Biochemist: The target is arginyl-tRNA synthetase from a Flavobacteriaceae bacterium.

Target sequence: MLRNVSYKNDSTKNEIDGLIGNSYSFIEKIKKGGVGSGKLLITKANKEIENLLILDQNTNNCNIELRAKGIIIYFRSLLETYGLAIPYYKLVVFKVTENEYTFNIDSKFLKIKVKSENDHSFIRKIMEEKAKNTENYIP

Starting binder: QEFEDFEVTEKEIELDEGLRVVLIRTETDDDDDVEEIKEKIKEYYGDDKVITFTEYKKDKLYYNFVVFLN

In silico complex, binder last:
Amino acid sequence: MLRNVSYKNDSTKNEIDGLIGNSYSFIEKIKKGGVGSGKLLITKANKEIENLLILDQNTNNCNIELRAKGIIIYFRSLLETYGLAIPYYKLVVFKVTENEYTFNIDSKFLKIKVKSENDHSFIRKIMEEKAKNTENYIP
Amino acid sequence: QEFEDFEVTEKEIELDEGLRVVLIRTETDDDDDVEEIKEKIKEYYGDDKVITFTEYKKDKLYYNFVVFLN
């Protein structure tokens, strides 16, 4: 689910929160060792997202936030912020090289380059949360 | 003084026995700024455990640095 999140919109917030859960409380964020990634580089994406990134003419960066039922990947386009919300049951992550991962949902994807071990550790944390949700979800 | 340009908040967090933390928060998207702040935290608080994470609020990216005091 891709949404423009630059402006306060209760309908958009409710859609995102319903899909991936509410923002964690401060205490919950600490218990999880932090829930927001560092700055990550987008190297490739599906056409819809690439068209947004081209318009920005800046570094193609994103940040990932953990939620109870999924993740949201934030990136910018034309001074606006977009969020790609991905519930864990639809999230597919592949490590394609030592420092590159793909994040996939249906026909959408982001190829992301990481810069440090902290970034790798954050992605492992995502995979741990997905595994917990997969065990609880039986189709 | 060392953190005058940042939001600094001391909080007690109720994990098992009441942990105390300092929250240092800043708006930045510059990796060099983040590393500089980590070095200042080490200088002022020592090599204690620090949790760092980002947060988007009101279309701005913030870094949160949480320093454990006990």

Structural biologist: Every structure and binding effect here is computed rather than measured.

Biochemist: The first mutant carries I51F, T54S and L61M. Binder I51 rests on target G33, T54 hydrogen-bonds to the backbone of target G36 and S37, and L61 meets target N63. Which way is binding predicted to move?

Structural biologist: Sharply downward, with no reliable placement on the target. Phenylalanine may be too bulky against G33, but no replacement can be singled out. The start remains the running best.

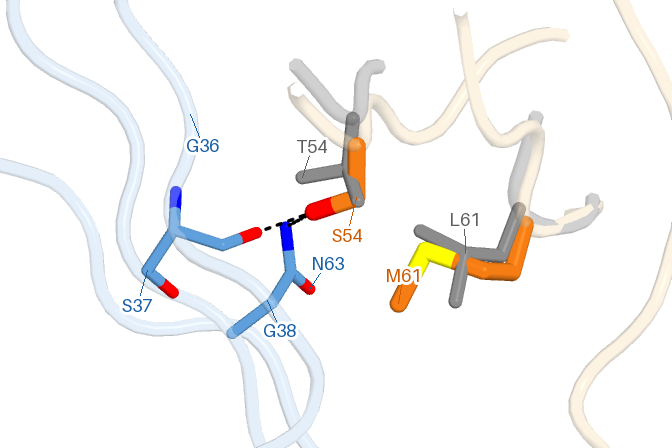
T54S and L61M near target G36, S37, G38 and N63, with old side chains gray, new ones orange and target residues blue. The close-ups each come from a single predicted structure, whose polar contacts are dashed; the text follows the consensus of the predictions, so the two can differ.

Biochemist: Binder L15 lies against target K31, and V66 against target F26 and I30. Does predicted binding get better or worse with L15E and V66T?

Structural biologist: Much worse, and the pose is uncertain. Threonine keeps valine's shape but brings a hydroxyl to a greasy patch, a plausible cost.

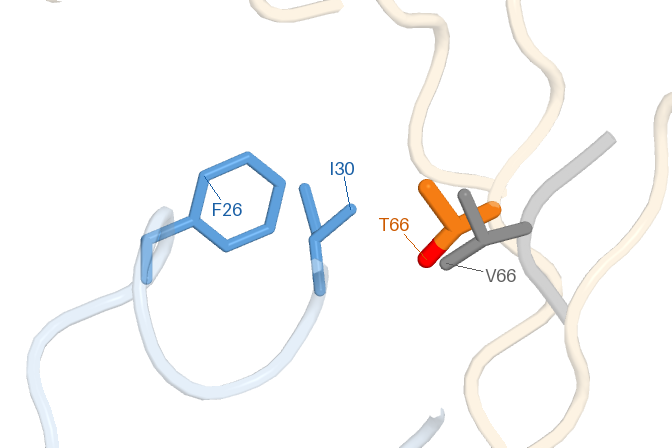
V66T beside target F26 and I30.

Biochemist: Would K11D, I13E, D30E and T54A hurt? Binder K11 touches target F26, and I13 touches F26, I27 and I30. D30 has no steady partner, while T54 bonds to the target backbone.

Structural biologist: Yes, they're predicted to hurt. Binder D11, E13 and E30 make no lasting contact, A54 only grazes the target, and V66 loses target F26. Carboxylates probably suit that hydrophobic helix poorly, and alanine lacks threonine's hydroxyl.

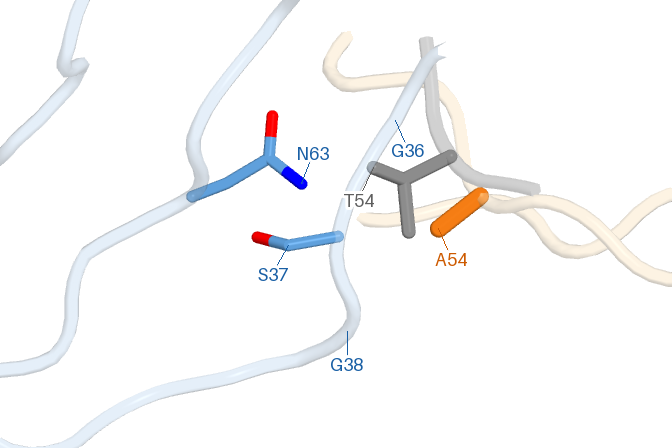
T54A near target G36, S37, G38 and N63.

Biochemist: Binder D29 makes a backbone hydrogen bond with target K39, and F53 covers target K29, G34 and G36. D59 touches target S6, salt-bridges R76 and hydrogen-bonds T81. True or false: D29G, F53I and D59F together weaken predicted binding.

Structural biologist: True, greatly, and no dependable complex emerges. Isoleucine may fit the glycine-rich loop less well than a flat ring, and phenylalanine may crowd D59's polar surroundings.

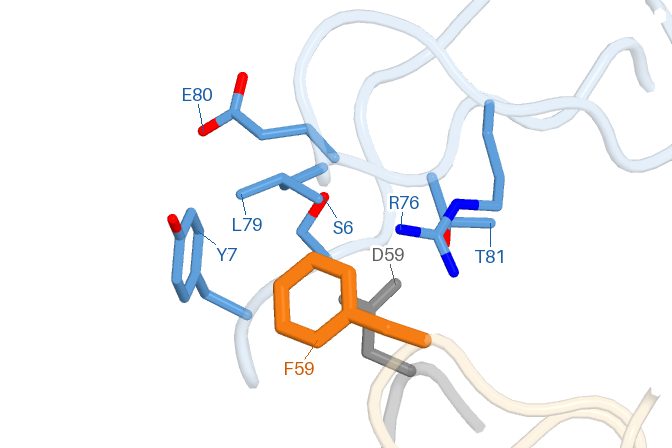
D59F among target S6, Y7, R76, L79, E80 and T81.

Biochemist: Take E35A and F53W. Binder E35 has no regular partner, and F53 sits over target K29, G34 and G36. In which direction does modelled binding go?

Structural biologist: Neither, so these aren't kept. A35 stays out of contact. W53 spreads over target F26, K29, I30, G34 and V35, but binder T54 loses its bond to target G36, perhaps offsetting the gain.

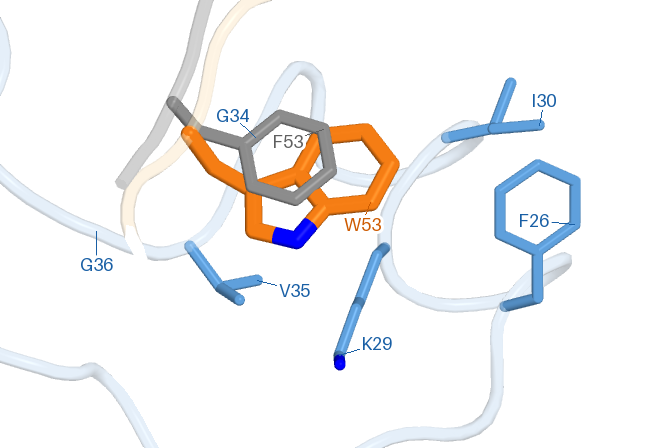
F53W with target F26, K29, I30, G34, V35 and G36.

Biochemist: Is predicted binding worse or better with L23M, D29N and F53Q? Binder L23 touches target F26, D29 bonds to target K39, and F53 lies on the glycine-rich loop.

Structural biologist: Far worse, without a trustworthy pose. Losing the ring at 53 is my suspect, though it isn't isolated.

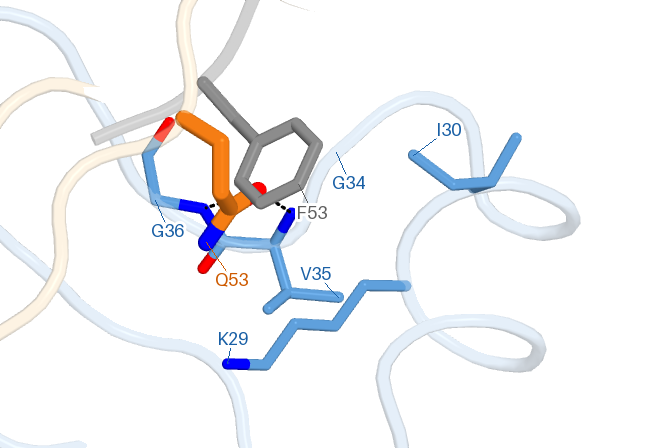
F53Q near target K29, I30, G34, V35 and G36.

Biochemist: Binder L15 meets target K31, and E55 salt-bridges target K29. Would L15E with E55N hurt?

Structural biologist: Yes, predicted binding falls steeply and the placement is doubtful. L15E is shared with an earlier poor mutant, so charge there may be unwelcome, but asparagine also gives up the salt bridge.

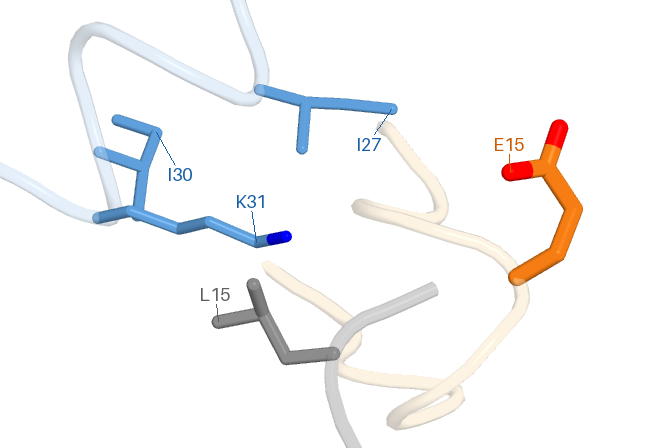
L15E near target I27, I30 and K31, with the mutant laid onto the earlier design's pose.

Biochemist: Binder D31 pairs with target K115, and D59 with target R76, besides meeting S6 and T81. True or false: the D31G, D59N mutant is expected to bind less tightly than the running best.

Structural biologist: True. N59 keeps target S6 and T81 and hydrogen-bonds with R76 and L79, while G31 merely brushes target K39. Both salt bridges go, and binder F53 and T54 lose their hold on target G36. Those losses apparently outweigh new contacts nearby.

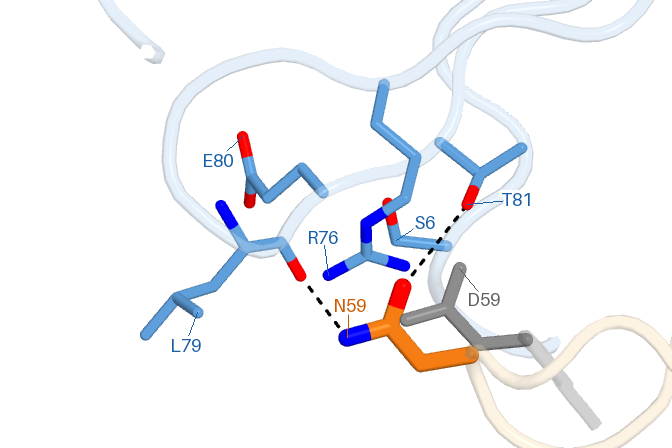
D59N with target S6, R76, L79, E80 and T81.

Biochemist: What direction is predicted for L15Q, E55K and V66F? The old binder residues meet target K31, K29, and the F26 and I30 pair, respectively.

Structural biologist: Steeply down, with no settled pose. Lysine at 55 could repel target K29, and phenylalanine could overfill valine's space.

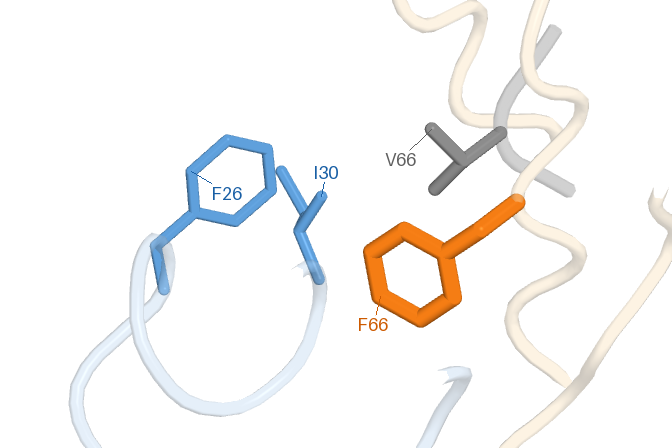
V66F beside target F26 and I30.

Biochemist: Binder I51 touches target G33, E55 pairs with target K29, and Y56 lies on target N63, Y74 and T81. Better or worse with I51F, E55P and Y56F?

Structural biologist: Much worse, most likely, and the model can't place it reliably. Proline removes a backbone NH and may distort the strand running along the target. I51F is also a repeat suspect.

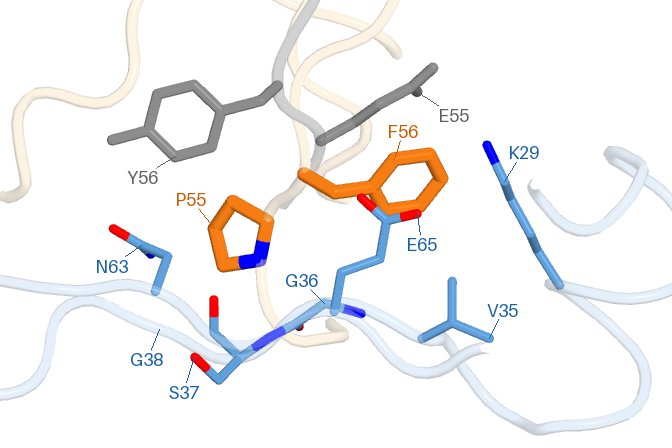
Y56F and E55P near target K29, V35, G36, S37, G38, N63 and E65, with the mutant laid onto the earlier design's pose.

Biochemist: Would T54L and D59T hurt? Binder T54 bonds to target G36 and S37, and D59 engages target S6, R76 and T81.

Structural biologist: Yes, they're predicted to hurt badly, leaving no credible pose. Leucine adds bulk and drops a hydroxyl beside the target backbone, while branched threonine may strain the binder's loop.

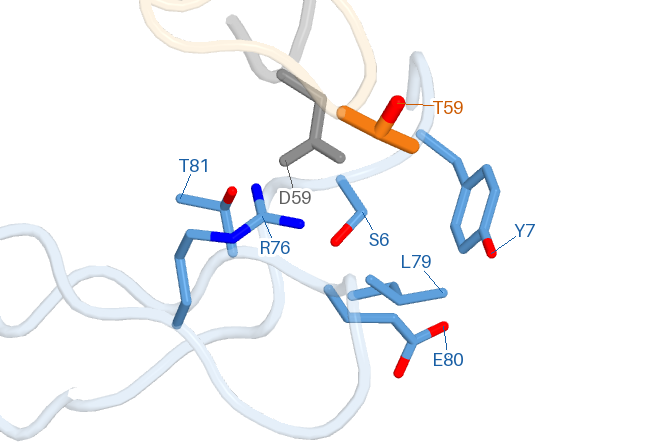
D59T among target S6, Y7, R76, L79, E80 and T81.

Biochemist: Binder K11 and L23 touch target F26, D30 has no fixed partner, and E55 pairs with target K29. True or false: K11S, L23I, D30E and E55T loosen predicted binding.

Structural biologist: False; it's roughly equal, and the running best stands. S11 lets go, I23 keeps target F26, E30 skims target K39, and T55 rests against target K29. The salt bridge at 55 therefore seems dispensable, at least in this combination.

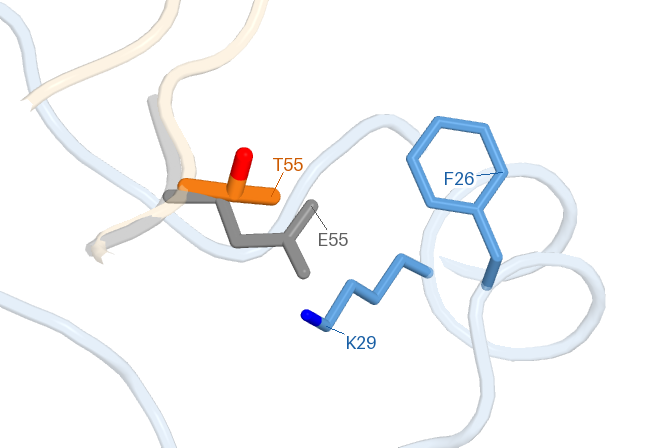
E55T beside target F26 and K29.

Biochemist: Where does computed binding head with K11P and Y56F? Binder K11 touches target F26, and Y56 meets target N63, Y74 and T81.

Structural biologist: Downward. P11 loses contact, and F56 keeps Y74 and T81 but not N63. Binder I13 also slips off target I27 and I30. Proline may disturb the first strand, or the tyrosine hydroxyl may matter.

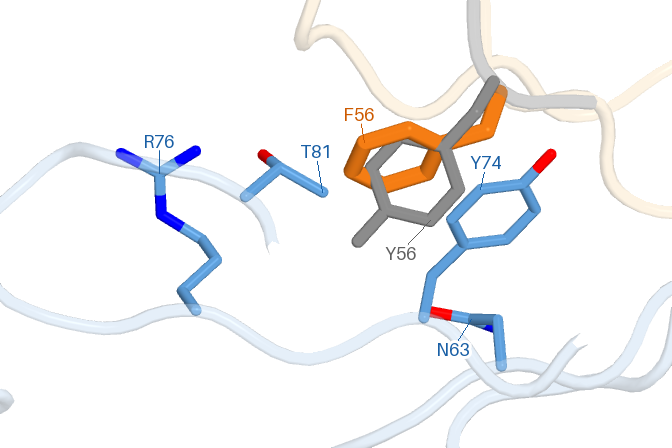
Y56F with target N63, Y74, R76 and T81.

Biochemist: Binder T52 and K58 have no steady partners, while D59 engages target S6, R76 and T81. Do T52I, K58D and D59G make binding worse or better?

Structural biologist: Better, by prediction, and this becomes the running best. I52 makes no lasting contact, D58 lies against target K8, and G59 bonds through its backbone to target V5 and T81. Glycine may let the loop settle closer, and aspartate should suit the neighbouring lysine, though their shares are unknown.

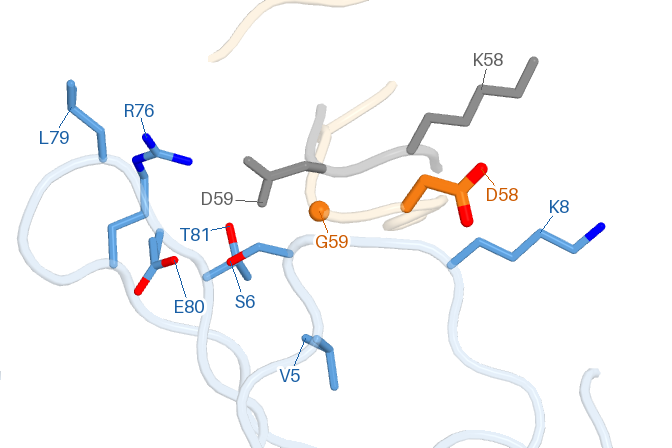
D59G and K58D near target V5, S6, K8, R76, L79, E80 and T81.

Biochemist: In that design, binder I51 touches target I30 and G33, and E55 pairs with target K29. Would I51V and E55R hurt?

Structural biologist: Yes, severely in the prediction, with the pose left unresolved. As with lysine, a positive charge facing K29 is a likely liability, and valine may also fall short at 51.

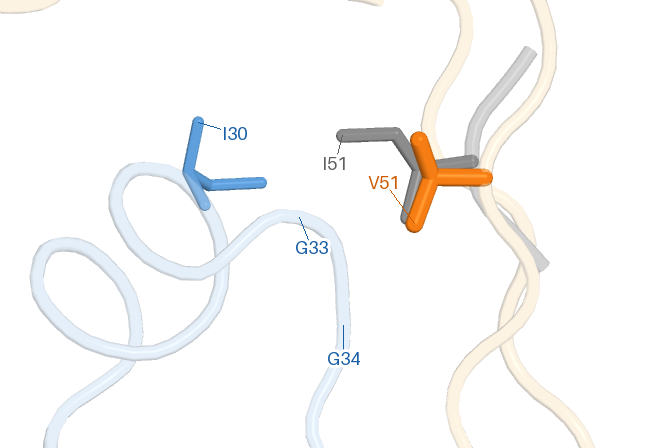
I51V near target I30, G33 and G34.

Biochemist: Binder L15 now grazes target I27 and I30, and D29 bonds to target K39. F53 covers target K29, G34 and G36, and T54 bonds to G36 and S37. True or false: L15P, D29Y, F53W and T54S lower predicted affinity.

Structural biologist: False; it rises, and all four carry forward. P15 has no steady contact, Y29 lies against target R76, and W53 adds target F26, I30 and V35. S54 hydrogen-bonds to target S37 and N63, and binder Y63 also bonds to N63. Broader aromatic contact may help, but F53W brought no gain in its earlier pairing, so it can't take sole credit.

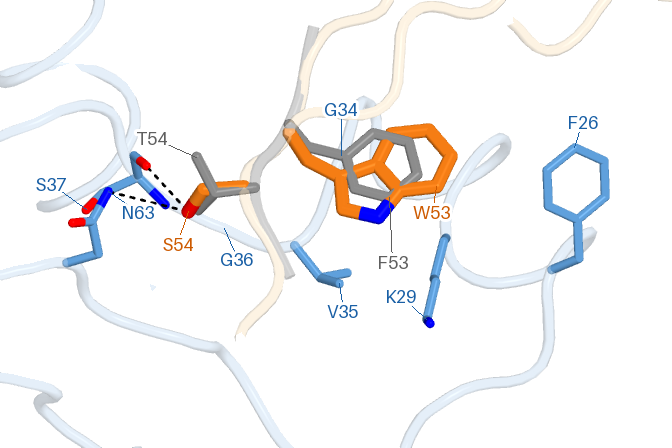
F53W and T54S with target F26, K29, G34, V35, G36, S37 and N63.

Biochemist: Consider I13M, I51L, Y56I and F68I. Binder I13 touches target F26, I27 and I30; I51 touches I30 and G33; Y56 meets N63, Y74 and T81; F68 meets I30. Which way does predicted binding shift?

Structural biologist: Far downward. L51 keeps its partners, but M13 loses target I30, I56 retains only Y74, and I68 hardly reaches I30. Binder W53 and Y29 lose contacts too. Hydrophobicity alone seems insufficient without the reach of those rings.

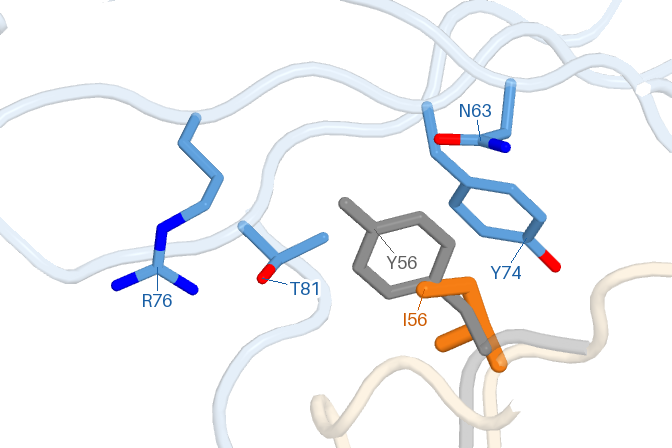
Y56I with target N63, Y74, R76 and T81.

Biochemist: Neither binder V22 nor I24 steadily touches the target. Is binding worse or better with V22A and I24V?

Structural biologist: Better, most likely, making this the running best. Both positions stay out of contact, while binder Y29 gains a hydrogen bond to target R76 and I51 leaves target I30. The binder's own packing may shift, but the contacts don't clearly explain the gain.

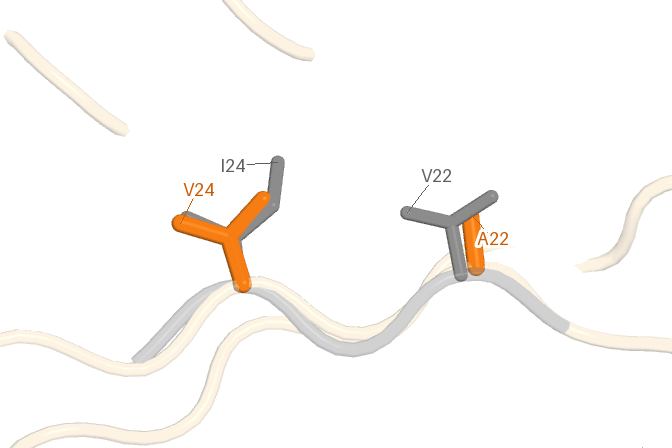
V22A and I24V, with no target residue close enough to be drawn.

Biochemist: Would E14I, Y29E, D31A and Y63F hurt? Binder E14 brushes target K31, Y29 engages target K39 and R76, D31 touches K39 and salt-bridges K115, and Y63 hydrogen-bonds target N63.

Structural biologist: Yes, the predicted loss is large. I14 only grazes target I27. E29 keeps K39 and salt-bridges R76, but the ring contact is gone. A31 loses K115, F63 loses the bond to N63, and binder D58 leaves target K8. The new salt bridge apparently can't compensate.

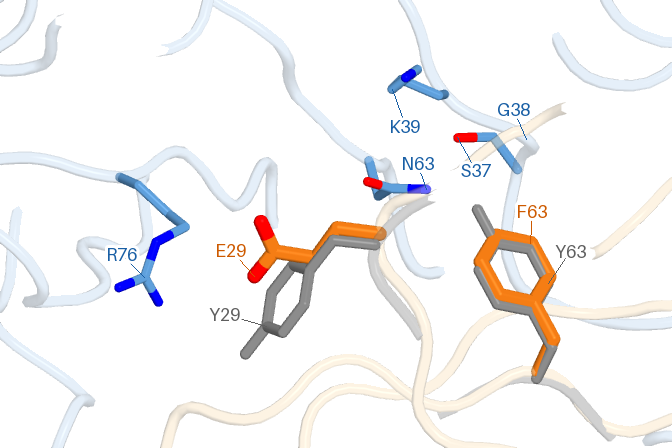
Y29E and Y63F near target S37, G38, K39, N63 and R76.

Biochemist: Which design is best overall?

Structural biologist: The one carrying L15P, V22A, I24V, D29Y, T52I, F53W, T54S, K58D and D59G. It is predicted to bind far better than the start, with a confidently modelled interface.

Final binder: QEFEDFEVTEKEIEPDEGLRVALVRTETYDDDDVEEIKEKIKEYYGDDKVIIWSEYKDGKLYYNFVVFLN

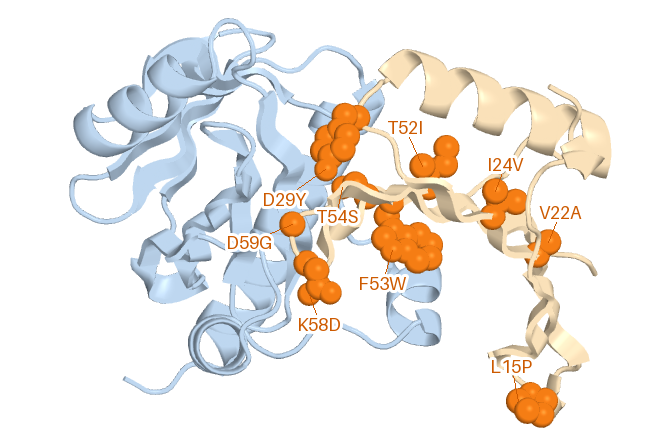
The whole final complex, with the target pale blue, the binder pale orange and side chains that differ from the start as orange spheres.

Biochemist: So what does this target want from a binder?

Structural biologist: The predictions favor hydrophobic cover for the target helix bearing F26, I27 and I30, supplied by binder I13, V21, L23, V66 and F68. Along the target's glycine-rich loop, they favor isoleucine at binder 51, an aromatic ring at 53 and a small hydroxyl-bearing residue at 54. Tyrosines suit binder 29, against target R76, and 56 and 63, around target N63. Aspartates at 31 and 58 face target K115 and K8, and glycine at 59 offers backbone bonds to target V5 and T81.

They disfavor polar residues against the hydrophobic helix, positive charge or proline at binder 55, bulky side chains at 54 and 59, and loss of the aromatic rings. Because the replacements all come in groups, each single-position preference remains an inference.